A site that mixes acidic, basic and neutral polar side chains poses a chemical problem: each group that a binder buries gives up its water and needs something in return. The site in this case lay on a mostly helical face of a MarR family transcriptional regulator from Alphaproteobacteria, and the binder was a nanobody of 116 residues. All structures and effects described here were model-based predictions, and none was tested experimentally.

Target sequence: MKNTDGTERLGFLIHDAARLLRKRFEVRAAGYGLSAAQWRLLFRLVKEEGMAQARLAELLEIEPISVSRLLDRMEEGGWIERRPSPSDRRVRVVYPTGKARTTFGAVKEVAGTIYQEALDGMSSAERSALLRGLETILANLAEGEPARCEQGPAAKVDERVPEAVEGTNG

Starting nanobody: EVQLVESGGGLVQAGGSLRLSCAASGSLSGYNIWGWYRQAPGKQRVVVASISRTGNAYYSNSVKGRFTISRDNAKNTVYLQMNSLKPEDTAVYYCWLSDRIGDEYWGQGTQVTVSS

This is the structural model for those sequences.
């Protein structure tokens, strides 16, 4: 089967695009008080609250001691709180605070300005094709990843309401 | 060096309208994105609206449908038309832009107060 589209550049393009998006985010979100690593952690927590520390280390692909230090700093800053798990009091589960939820909302809008900037000049059809292509890549490559199973049934309630209200202009 | 100067702020009753202007002066050679943030007392500064180099607009959810961002490139000016104003829109509004290399510039801010 022939490949005629320059797909040999796929890895390079994804890597550099991700790096540039991250760089813009670091600059534009700097005034909100968290590092890039702390933002990655917070994005996971807002999506799935009450995670154990070990699961966060798994999802972020970093050492458990590094996650523990990161969470210590975030708790000191009022971004998270840790509670004993109801099912095993020796397990600590992590929740975002009200401060974190409010700040996440503001930073999500900052990210929106970065996407506006990054996608400028693309047609509606091109944006849709890009997103579908990236989703397909993730689906093809994500088998065996630890983030595949989520805890708790509340996800369907949250999914329906907020996303329907926030439609994107295309 | 680029300077951003806001105007058009003031006091208005709920349901009213205001139009903010932001003029860029100095050596602006281009921008990637230009727009408005606001900061209410005791709150974090948040995005309100922005317009890209090609003219696409972004709005935060709190202002969608009520505010309109526009520009006049010949005058190096961006505008924010604010309709159906609510008391929660009370804030200092800051003009900001990111130039072609990613450097950010900020205005000094203009107060908008919406009384009930």
């Amino acid at each position: 089967m022939k490949n005629t589209d320059g797909t040999e550049r796929l890895g390079f393009l994804i890597h550099d695009a991700a790096r540039l998006l991250r760089k813009r985010f670091e600059v534009r979100a700097a005034g909100y008080g968290l590092s890039a690593a702390q933002w990655r952690l917070l994005f996971r927590l807002v999506k799935e609250e009450g995670m154990a520390q070990a699961r966060l280390a798994e999802l972020l692909e970093i050492e458990p001691i590094s996650v523990s230090r990161l969470l210590d700093r975030m708790e000191e800053g009022g971004w998270i709180e840790r509670r004993p798990s109801p099912s095993d009091r020796r397990v600590r589960v992590v929740y975002p605070t009200g401060k974190a939820r409010t700040t996440f909302g503001a930073v999500k809008e900052v990210a929106g300005t970065i996407y506006q900037e990054a996608l400028d000049g693309m047609s509606s059809a091109e944006r849709s094709a890009l997103l579908r292509g990236l989703e397909t890549i993730l689906a093809n490559l994500a088998e065996g990843e630890p983030a595949r199973c989520e805890q708790g049934p509340a996800a369907k309630v949250d999914e329906r309401v907020p996303e329907a209200v926030e439609g994107t202009n295309g | 060096e680029v300077q951003l100067v806001e105007s058009g702020g003031g006091l208005v009753q709920a349901g009213g309208s205001l139009r903010l202007s932001c003029a860029a002066s100095g050596s602006l050679s281009g921008y990637n994105i230009w727009g408005w943030y606001r900061q209410a007392p005791g709150k974090q500064r948040v995005v309100v609206a922005s317009i890209s180099r090609t003219g696409n607009a972004y709005y935060s959810n709190s202002v969608k449908g009520r505010f309109t961002i526009s520009r006049d490139n010949a005058k190096n000016t961006v505008y924010l038309q604010m309709n159906s104003l609510k008391p929660e829109d009370t804030a200092v509004y800051y003009c900001w832009l990111s130039d072609r290399i990613g450097d950010e510039y900020w205005g000094q801010g203009t107060q908008v107060t919406v009384s009930s």

Residues were numbered sequentially along each chain, without an antibody scheme. In the starting model, the binder's CDR2 lay along target residues E109, G112, T113, Q116 and D120. CDR1 met the target's T113, Q116 and E117, CDR3 met its R28, and framework residues added further contacts. This design was the first baseline, meaning the best design so far, from which each variant was made and against which it was judged.

The modeled complex suggested that N to L at position 32 greatly loosened binding. In CDR1, N32 had rested against target E117 and hydrogen-bonded to it. Leucine is similar in size but has no side-chain donor, so it probably left that carboxylate without a partner. The variant could not be placed reliably on the target.

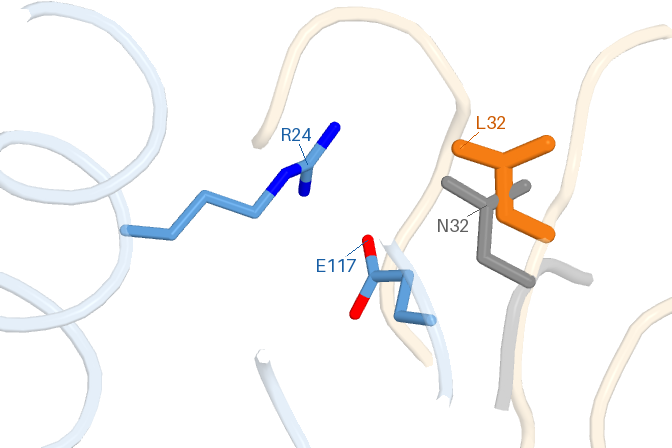
N to L at position 32 near target R24 and E117, with the old side chain gray, the new one orange and target residues blue. Here and below, any dashes link polar atoms that lie close in one sampled model; the text follows the consensus of the predictions, so the two can differ.

Once Y to N at position 58 and W to F at position 96 were introduced, the binder was predicted to bind far more loosely. Y58 had covered target G112, T113 and Q116 and hydrogen-bonded to E109, while W96 had lain against target R28. No dependable pose emerged. Both mutations reduced the surface available for packing, and either could have caused the loss.

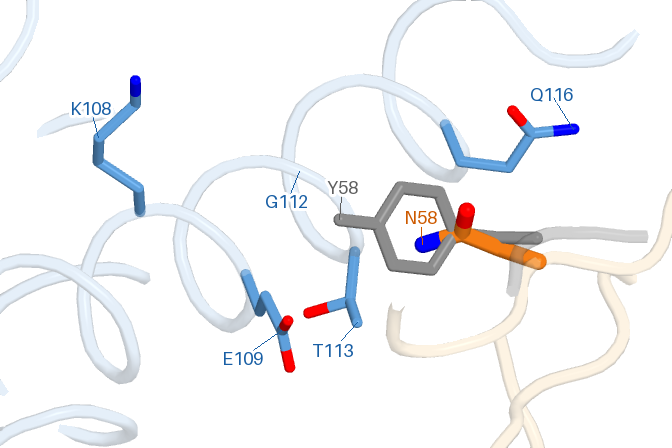
Y to N at position 58, with target E109, G112, T113 and Q116.

Bearing S to Q at position 50 and R to L at position 53, the binder was expected to bind much less strongly. S50 had made hydrogen bonds to target Q116, whereas R53 had only grazed target D120. That made the longer glutamine the likelier culprit, although the new contacts were too uncertain to confirm it.

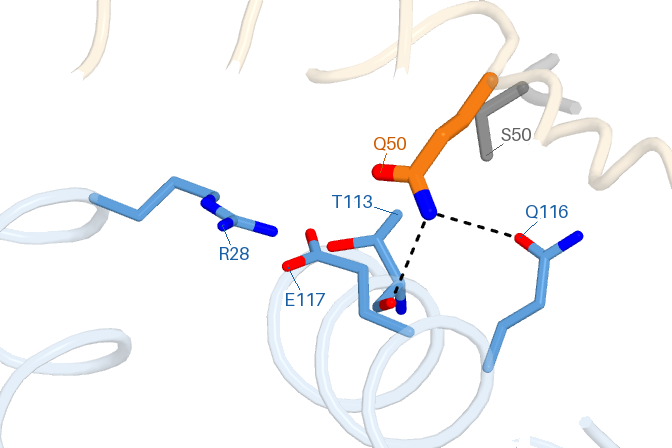
S to Q at position 50, with target R28, T113, Q116 and E117.

Modeling indicated that G to T at position 102 sharply weakened binding. This CDR3 glycine had hardly touched target R24, and the variant had no clear placement, so contacts did not explain the result. The loop may have needed a backbone shape that glycine adopts easily.

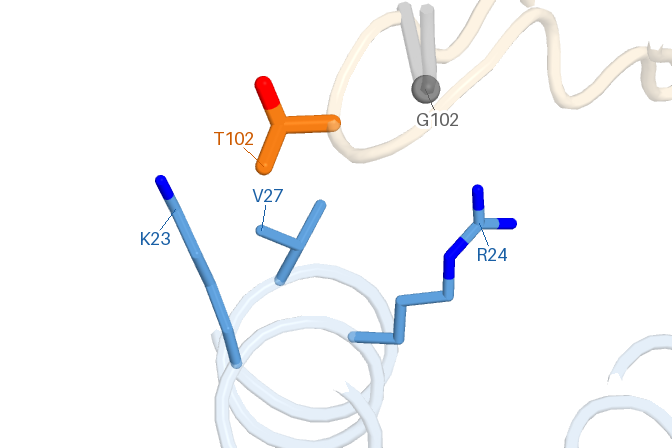
G to T at position 102, with target K23, R24 and V27.

With T to G at position 54 in place, computed binding was far looser. T54 had packed against target D120 and hydrogen-bonded to it. The variant's pose was uncertain, but removing the side chain plausibly cost some of that grip and made CDR2 more flexible.

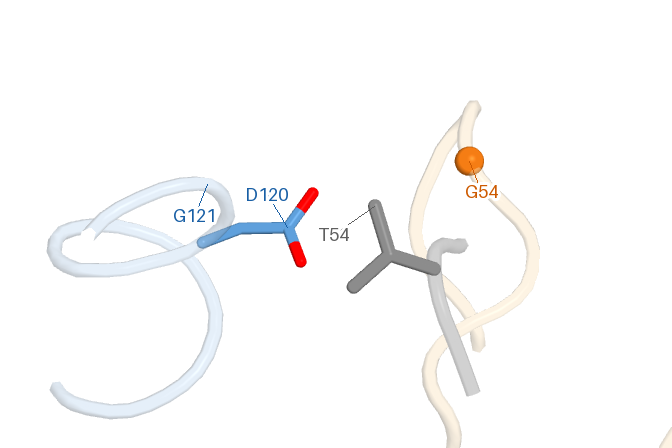
T to G at position 54, with target D120 and G121.

Carrying I to L at position 51, S to R at position 52 and Y to W at position 59, the binder was predicted to bind much less strongly. Of the three, only S52 had been closely engaged, through packing and a hydrogen bond with target D120. Arginine might seem a natural partner for aspartate, but it may have been too long here. With three mutations and no trustworthy pose, the cause remained open.

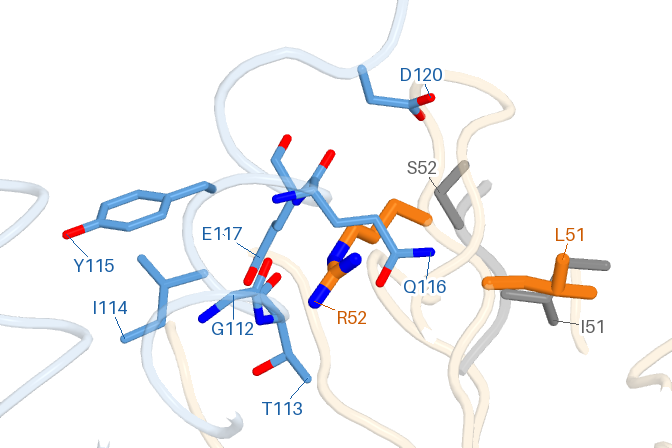
S to R at position 52 and I to L at position 51, overlaid on the baseline pose near target Q116, E117 and D120.

The model suggested that combining S to H at position 50, T to Y at position 54 and S to G at position 98 greatly loosened binding. Rings replaced the small hydroxyl residues that had bonded to target Q116 and D120, while S98 had only brushed target R28 and E117. Crowding in CDR2 was possible, but there was no reliable complex to show it.

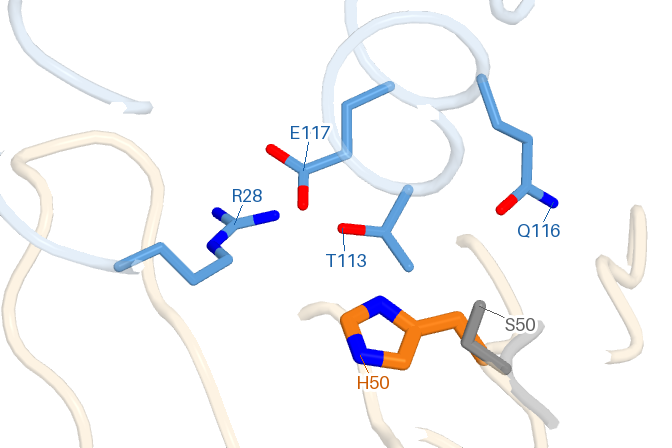
S to H at position 50, with target R28, T113, Q116 and E117.

Once N to M at position 56 was made, the binder was expected to hold the target far more loosely. N56 had formed a backbone hydrogen bond with target Q116 and another hydrogen bond with D120. The methionine's contacts could not be assigned, but its longer, nonpolar side chain was presumably a poor neighbor for the aspartate.

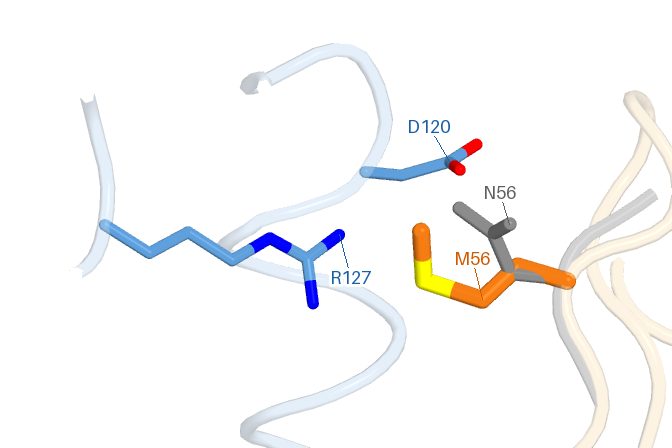
N to M at position 56, overlaid on the baseline pose near target D120 and R127.

Bearing S to K at position 50, the binder had much weaker predicted binding and no well-defined pose. Unlike the earlier combinations, this variant isolated the position. Glutamine, histidine and lysine are all larger than serine, so the three results were consistent with a need for a short hydrogen-bonding side chain beside target Q116. The starting design remained the baseline.

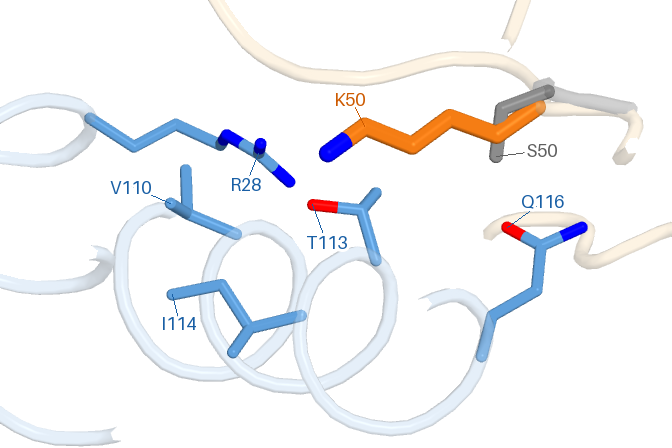
S to K at position 50, overlaid on the baseline pose near target R28, T113 and Q116.

The modeled complex suggested that D to R at position 99 tightened binding. D99 had made no lasting contact, and R99 only skimmed target R24, but the binder's neighboring R100 gained a backbone hydrogen bond to R24. Since one arginine is unlikely to attract another, the benefit was probably indirect, through a shift in how CDR3 sat. This variant became the baseline.

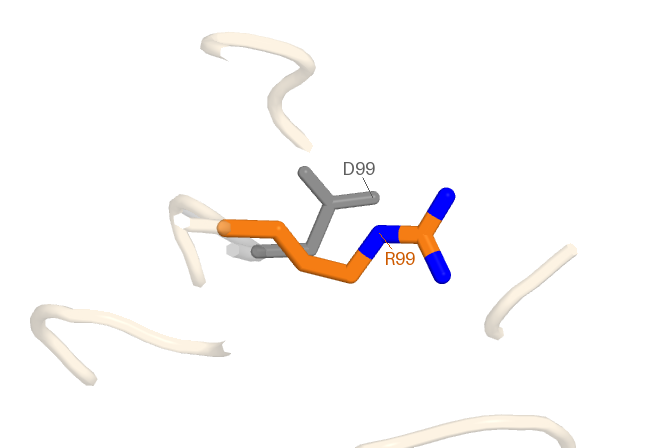
D to R at position 99, with no target residue close enough to be drawn.

After Y to H at position 58 and G to W at position 102 were added, modeled binding was far looser. H58 still packed against target G112 and Q116 but lost the tyrosine's contact with T113 and its hydrogen bond to E109. W102 reached target K23, yet the new bond from binder R100 to target R24 disappeared, as did the packing of binder S52 on target Q116. The smaller ring and the loss of glycine could both have contributed.

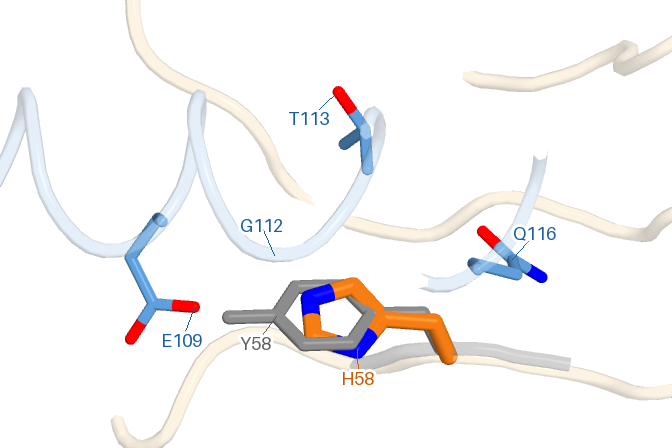
Y to H at position 58, with target E109, G112, T113 and Q116.

Carrying I to F at position 51, the binder was predicted to bind less strongly. Both side chains made only glancing contact with target Q116, but a backbone hydrogen bond between binder R53 and target D120, present in this baseline, was lost. The bulkier ring may have nudged CDR2 out of position.

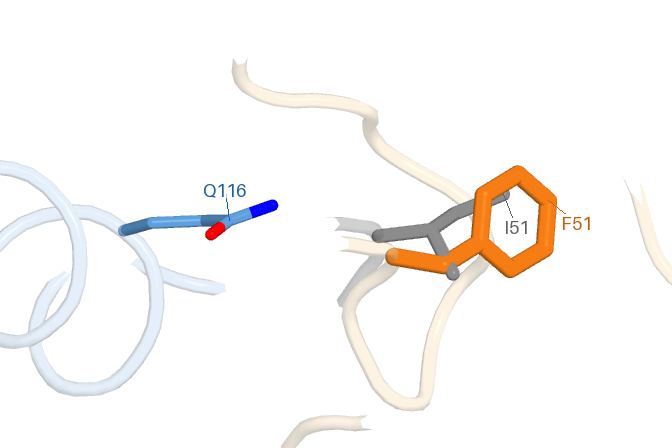
I to F at position 51, with target Q116.

Modeling indicated that Y to F at position 59 together with W to A at position 96 greatly loosened binding. Y59 had lain at the fringe of target E109, whereas W96 had offered target R28 a broad aromatic face, a surface well suited to arginine. Removing that ring seemed the likelier cause, though the variant gave no credible pose and the mutations were not separated.

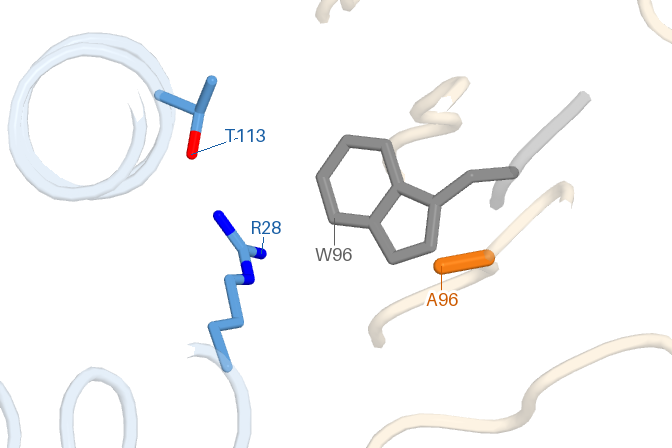
W to A at position 96, with target R28 and T113.

Once T to H at position 54 and I to R at position 101 were introduced, the binder was predicted to bind more tightly. H54 kept the threonine's contacts with target D120 and extended its packing to G121. R101, like the isoleucine before it, scarcely met target R24. Binder N56 recovered a hydrogen bond to target D120, while S52 lost its packing on target Q116 and R53 its backbone bond to D120. The contacts pointed toward the histidine, but either mutation could have helped, and both joined R99 in the baseline.

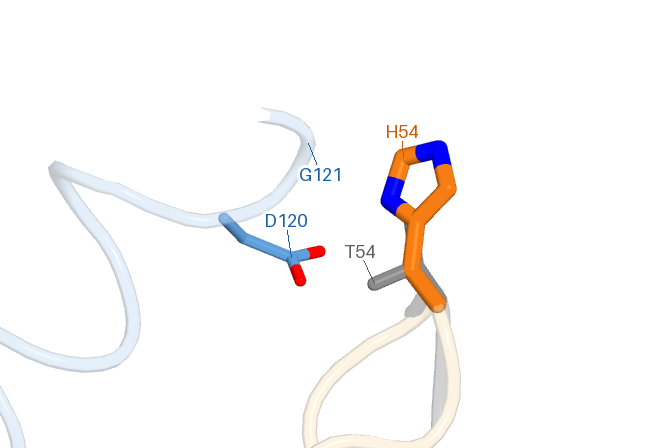
T to H at position 54, with target D120 and G121.

Bearing S to G at position 52, N to S at position 56 and Y to F at position 58, the binder was expected to bind more strongly. G52 gave up the serine's hydrogen bond to target D120, but S56 bonded to both Q116 and D120 and packed against the latter. Binder R53 also regained its backbone bond to D120, so the smaller residues may have let CDR2 settle closer. F58 kept the tyrosine's packing and traded the hydrogen bond to target E109 for a packing contact, while binder S60 took up a hydrogen bond to that glutamate. All three mutations were kept, with their individual shares unknown.

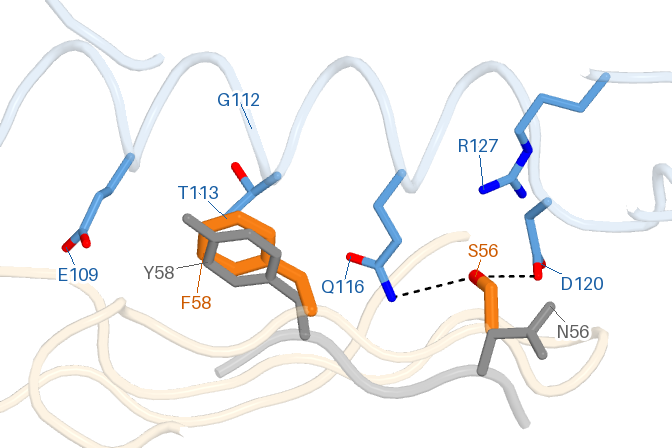
Y to F at position 58 and N to S at position 56, with target E109, G112, T113, Q116 and D120.

That variant was the best overall, differing from the start by G52, H54, S56, F58, R99 and R101. Its predicted binding was far better than the starting design's, and its interface was modeled with moderate confidence.

Final nanobody: EVQLVESGGGLVQAGGSLRLSCAASGSLSGYNIWGWYRQAPGKQRVVVASIGRHGSAFYSNSVKGRFTISRDNAKNTVYLQMNSLKPEDTAVYYCWLSRRRGDEYWGQGTQVTVSS

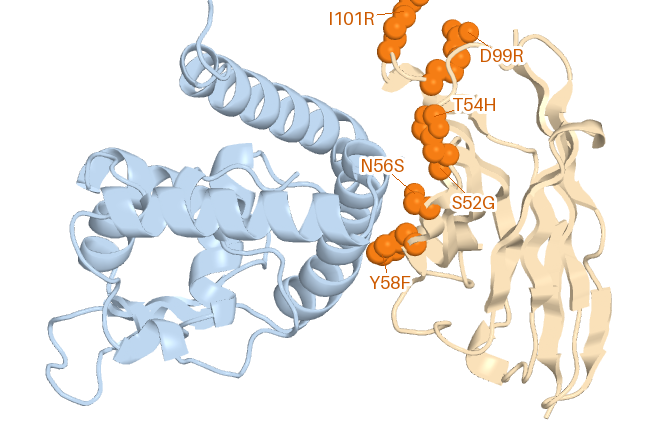
The final complex, with the target pale blue, the binder pale orange and side chains that differ from the start as orange spheres.

For this target, the predictions favored a close hydrogen-bonding network around Q116 and D120. The binder supplied it with short polar side chains at positions 50 and 56 and a residue able to both bond and pack at 54, with glycine accepted at 52 in that setting. They also favored a six-membered aromatic ring at binder position 58 over the target helix from E109 to Q116, the amide of N32 against target E117, and W96 beside target R28, which also formed a salt bridge with binder E104. Arginine was preferred to aspartate at binder position 99, apparently for its effect on the loop near target R24.

The predictions argued against nonpolar replacements at binder positions 32 and 56, long side chains at 50, added bulk at 51, glycine at 54 and the replacement of G102. Shrinking the rings at 58 or 96 also looked unfavorable, although that evidence came only from combined mutations.